The target was a DUF1318 domain-containing protein from Aeromonadales.

Target sequence: MRWLAVILAACLSWSAWALDLQQAKQQGLIGEQLNGLVGVVRGSGEVNAIASDINRKRLENYQDIARKTGTSLTVVQARAGQLNIERTASGHYIQLADGSWRRK

Starting minibinder: SYVEEFEELLERMRELLEEKAETSPEMREKLEKFLILEFNFEEFLEEAPEGERRRVAEEFYEILFGKFGDDEELRELLEEFEAAA

The predicted pose of the binder on its target:
């Protein structure tokens, strides 16, 4: 009886979790792209909304960096993409140059 | 806290890089890379549970040391932080 209660509580707790960027990456739903933006690997409306919000914030930051450093937005995005992919945890998705997804 | 002290380290490194970048294209590129990494750190902290924030900062410290520790003045800031933390 106690294990059934623990299992049920764990299932209910798990199902109540809000999806965030790190959980989306861990679940293989979102990955890092060469242009410094995240892409949807496997999607739903919630996953698409998370990716869109992250990308909006990232683009604002890349624009600020480009202005501060006198660098084009395209160059900043490409350098950010390299750094983000470098820092991607093992097992999370990255996008290859041909557009395909690979676990790191 | 460790994370607050780490954020102060980031501010000091950014200010030093901004100063160096005024007269050095090489340092301007380093500043650009630093600002990208600083934003990425802030992004991870916004998502991190309170109990994980120190671990995130410790990982980021290692990245900073690896990428900026070859500059004597930046290394001195990094080492000062590590000794005090």

Nothing here was measured at the bench; both the structures and the effects on binding were computed predictions.

The first variant put histidine in place of the binder's Arg28, and its predicted binding was far worse than that of the starting design. Arg28, on helix 2, had rested against target Thr69. With histidine, the binder could not be placed reliably, perhaps because a compact ring lacks arginine's reach. The starting design remained the current lead.

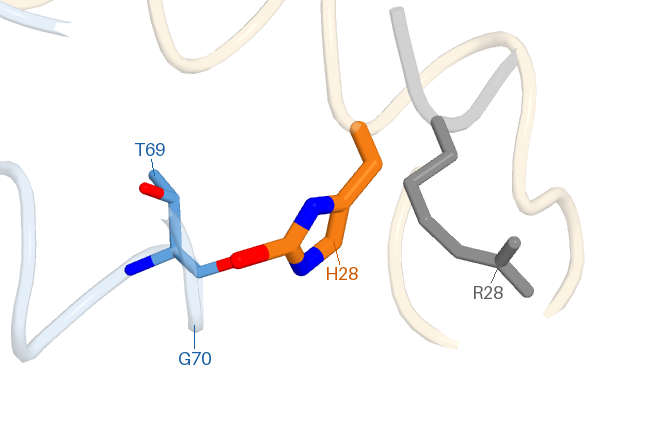
Histidine (orange) in place of binder Arg28 (gray), with target Thr69 and Gly70 in blue. Dashes in these pictures mark polar contacts in a single prediction; the text counts only contacts that most of the models share.

Threonine in place of Asn40, further along binder helix 2, made modelled binding little different. Asparagine had hydrogen-bonded to target Asn84 and leaned on Arg87, whereas threonine met target Leu83. Nearby, binder Leu37 also picked up Leu83 as binder Lys33 and Ile36 let go of it. Gains and losses may have cancelled, and the swap was not kept.

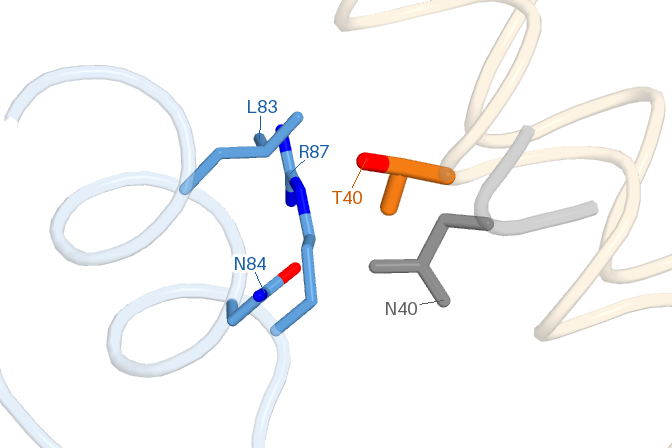
Threonine in place of binder Asn40, with target Leu83, Asn84 and Arg87.

With threonine in place of Ile36, in the middle of that binder helix, predicted binding was sharply reduced. Isoleucine had nestled against target Arg79, Ala80 and Leu83, and no dependable complex emerged without it. A smaller, more polar side chain probably covered that greasy patch poorly.

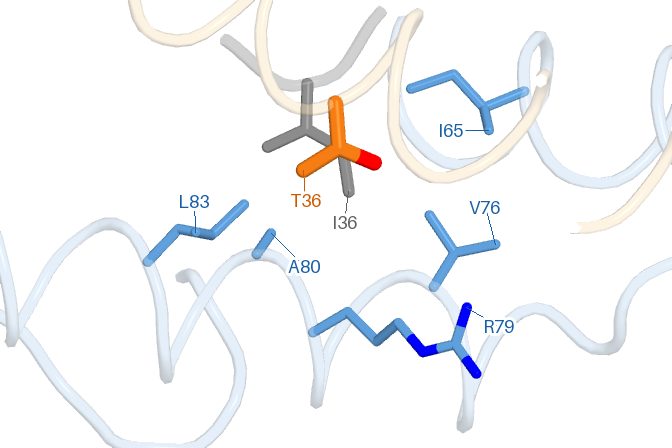
Threonine in place of binder Ile36, with target Ile65, Val76, Arg79, Ala80 and Leu83.

Once asparagine stood in place of binder Arg28, expected affinity was far lower. As with histidine, the binder's position became uncertain. Both replacements were shorter and lacked arginine's dependable positive charge, so either length or charge could have mattered beside target Thr69.

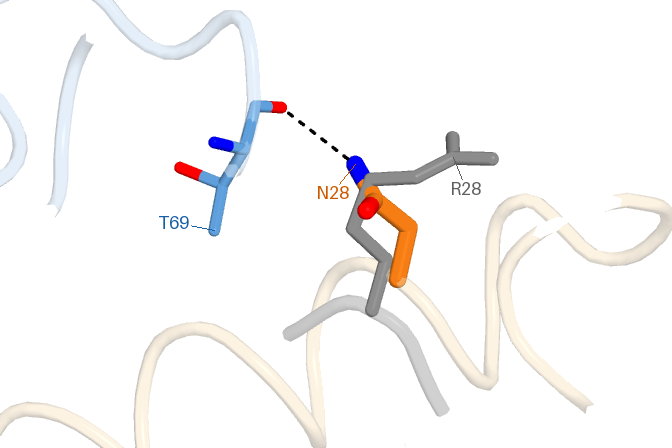
Asparagine in place of binder Arg28, with target Thr69.

Swapping in glutamine in place of Glu29 and tryptophan in place of Phe60 left the binder a much stronger predicted partner for the target. On helix 2, glutamine stayed against target Arg79 but gave up glutamate's salt bridge, and binder Lys33 stopped packing there. On helix 3, tryptophan reached target Arg87, where phenylalanine had made no lasting contact. A broad aromatic ring suits arginine's flat charged group, but neither swap was tested alone, so the credit belonged to the pair. This variant became the current lead.

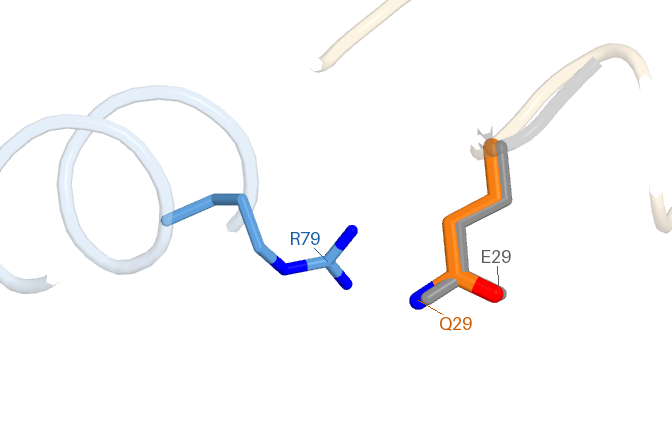
Glutamine in place of binder Glu29, with target Arg79.

Next came tyrosine in place of Glu46 and leucine in place of Glu47, at the end of binder helix 2. In a word, the prediction was worse, and by a wide margin. Glu46 had only grazed target Lys57, and tyrosine found no regular partner. Glu47, despite lying against the target's negatively charged Asp20, had hydrogen-bonded to the backbone of Leu21 and Gln22. Leucine kept only the packing against Leu21. Its side chain cannot form hydrogen bonds, which may explain part of the pair's cost.

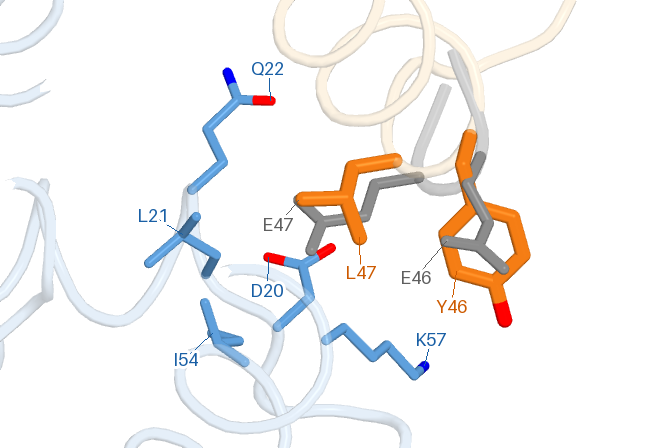
Tyrosine and leucine in place of binder Glu46 and Glu47, with target Asp20, Leu21, Gln22, Ile54 and Lys57.

Computed binding with tyrosine in place of Phe39, on binder helix 2, was on par with that of the current lead. Both rings lay against target Arg58 and Asn61, so the added hydroxyl apparently offered little. Phenylalanine stayed.

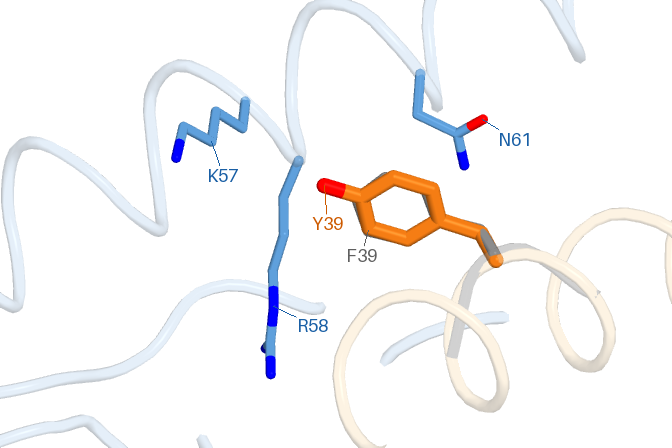
Tyrosine in place of binder Phe39, with target Lys57, Arg58 and Asn61.

Tryptophan in place of Leu35 and aspartate in place of Glu46, both on binder helix 2, made predicted binding far weaker. Leu35 had fitted against target Ile65 and Lys68, while Glu46 had merely brushed target Lys57. The variant yielded no trustworthy bound arrangement. Crowding by the bulky tryptophan was a plausible cause, though aspartate, a poor helix former, could also have contributed.

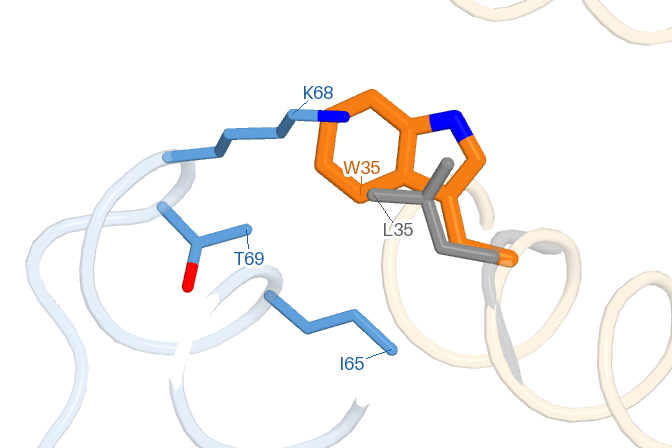
Tryptophan in place of binder Leu35, with target Ile65, Lys68 and Thr69.

After glutamate went in place of Gly66 on binder helix 3, modelled binding was reduced. Neither residue consistently touched the target, so the contacts did not explain the loss.

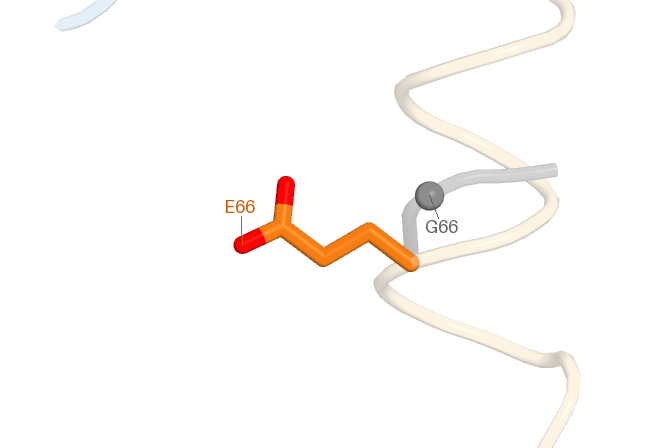
Glutamate in place of binder Gly66, with no target residue near enough to draw.

Once valine stood in place of Glu32 on binder helix 2, expected affinity was much higher. Glutamate had formed a salt bridge with target Arg79; valine instead tucked against target Ile65, Thr69 and Thr71. Burying a compact nonpolar side chain among their methyl groups was probably worth more than a charge pair competing with water. This variant became the current lead.

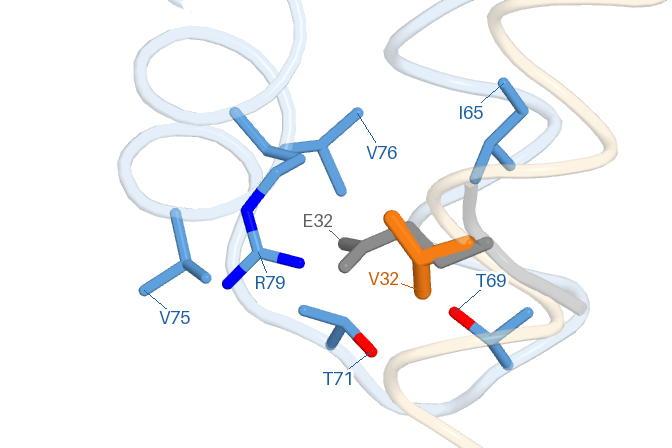
Valine in place of binder Glu32, with target residues including Ile65, Thr69, Thr71 and Arg79.

Putting lysine in place of Leu31 on helix 2 and tryptophan in place of Ile63 on helix 3 left the binder a far weaker partner in the prediction. The positions still touched target Thr69 and Arg87, respectively, but binder Val32 lost its hold on target Ile65. The new charge, the extra bulk or both may have disturbed the fit.

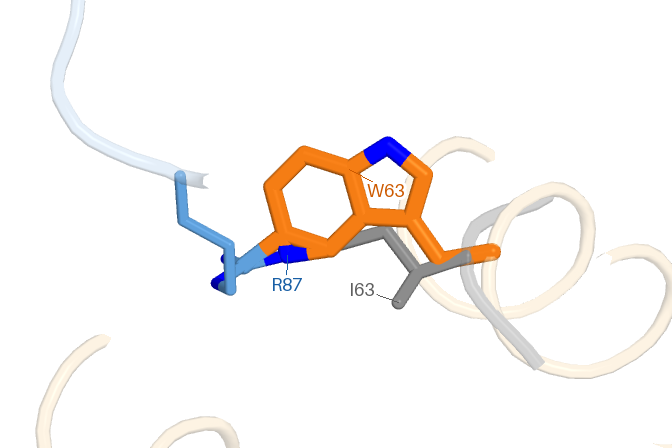
Tryptophan in place of binder Ile63, with target Arg87.

For aspartate in place of Lys33 together with proline in place of Phe39, both on binder helix 2, the computed verdict was short: much worse. Aspartate replaced a like-charge encounter with target Arg79 with a salt bridge. Proline, however, hardly reached target Asn61 and lost the ring's contact with Arg58. Binder Glu43 also lost its salt bridge to Arg58, and binder Glu47 came away from target Leu21. Proline tends to disrupt helices, which may have outweighed any benefit from the new charge pair.

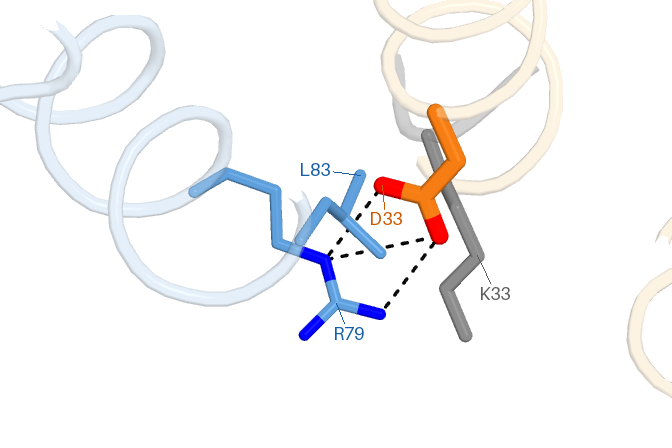
Aspartate in place of binder Lys33, with target Arg79 and Leu83.

With alanine in place of binder Phe44 and asparagine in place of binder Ile63, predicted binding roughly matched that of the current lead. On helix 2, position 44 lost target Gln22, and on helix 3, position 63 lost target Arg87. Binder Glu47 also shed its packing with target Asp20 and its hydrogen bond to Leu21. These contacts seemed dispensable here, but neither swap was carried forward.

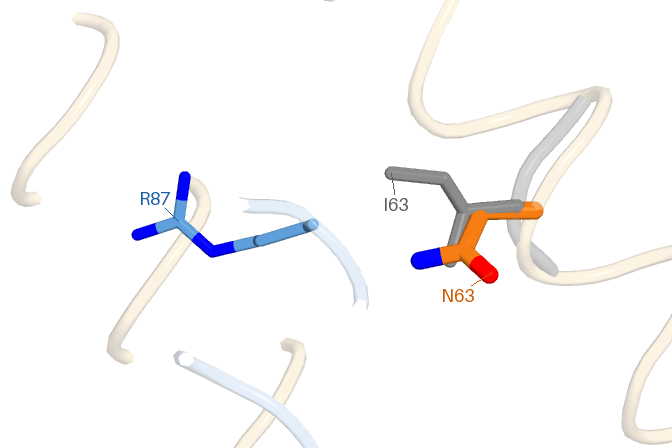
Asparagine in place of binder Ile63, with target Arg87.

Valine in place of Glu7, on binder helix 1, made modelled binding weaker. The binder shifted on the target, but neither residue held a steady contact, leaving the cause unclear.

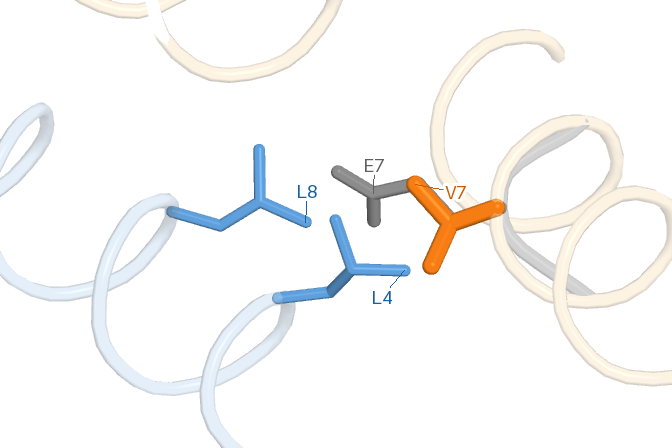
Valine in place of binder Glu7, with the old binder overlaid on the new pose and target Leu4 and Leu8 drawn.

After glutamate went in place of Arg14, also on binder helix 1, predicted binding was essentially unaltered. Arginine had had no regular target partner, whereas glutamate formed a salt bridge with target Lys68, and binder Glu43 gained contact with target Leu21. Salt bridges at an interface's edge often add little, as may have happened here. The current lead stood.

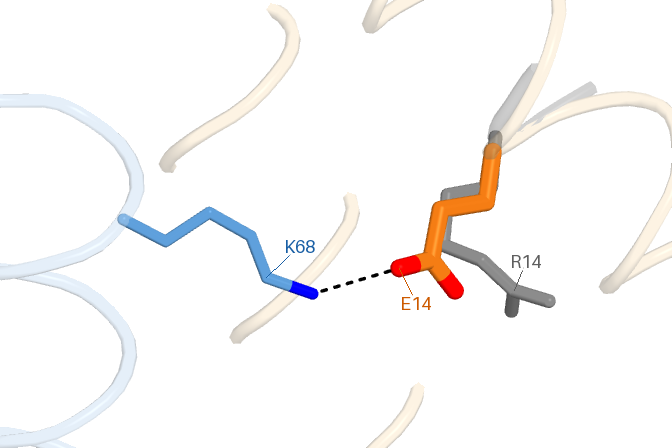
Glutamate in place of binder Arg14, with target Lys68.

Once binder helix 2 carried methionine in place of Val32 and isoleucine in place of Phe44, expected affinity was about unchanged. Methionine kept target Thr71 but traded Ile65 and Thr69 for Val75, Val76 and Arg79. Isoleucine lost target Gln22 and only skimmed Arg87, while binder Leu35 gained target Lys68. The patch facing position 32 seemed to accept more than one nonpolar shape. Neither swap was kept.

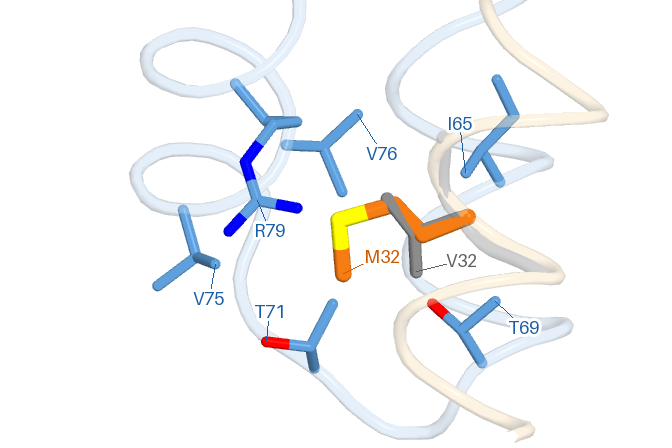
Methionine in place of binder Val32, with target Ile65, Thr69, Thr71, Val75, Val76 and Arg79.

The best binder overall carried glutamine in place of Glu29, valine in place of Glu32 and tryptophan in place of Phe60. Its interface was modelled with confidence, and its predicted binding was far better than the starting design's.

Final sequence: SYVEEFEELLERMRELLEEKAETSPEMRQKLVKFLILEFNFEEFLEEAPEGERRRVAEEWYEILFGKFGDDEELRELLEEFEAAA

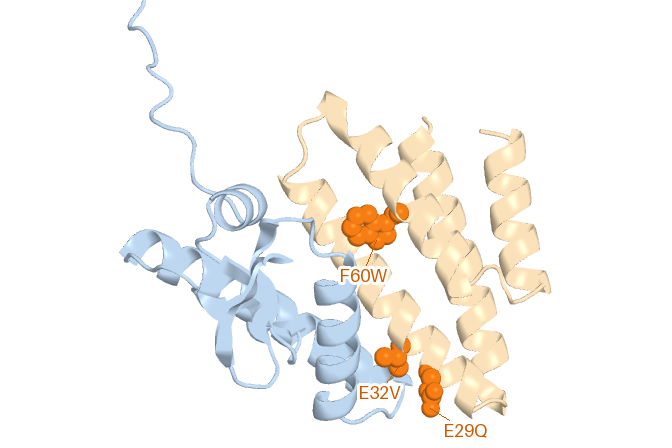
The final complex, with the target pale blue, the binder pale orange and side chains that differ from the start as orange spheres.

For this target, the predictions favored an interface carried by binder helix 2. They preferred a nonpolar residue at binder position 32, such as valine against target Ile65, Thr69 and Thr71, and isoleucine at binder position 36 against target Arg79, Ala80 and Leu83. They also favored the binder's long Arg28 beside target Thr69 and an aromatic ring at binder position 39 against target Arg58 and Asn61. Binder Gln29 and Trp60, facing target Arg79 and Arg87, were favored as a pair.

Paired swaps suggested, less firmly, keeping the binder's Leu31, Leu35 and hydrogen-bonding Glu47, while its positions 40 and 44 looked more forgiving. The predictions argued against shorter replacements for Arg28, a small polar residue at 36 and, with the same caution about pairs, extra bulk at 35 or 63, charge at 31 or proline within the binding helix.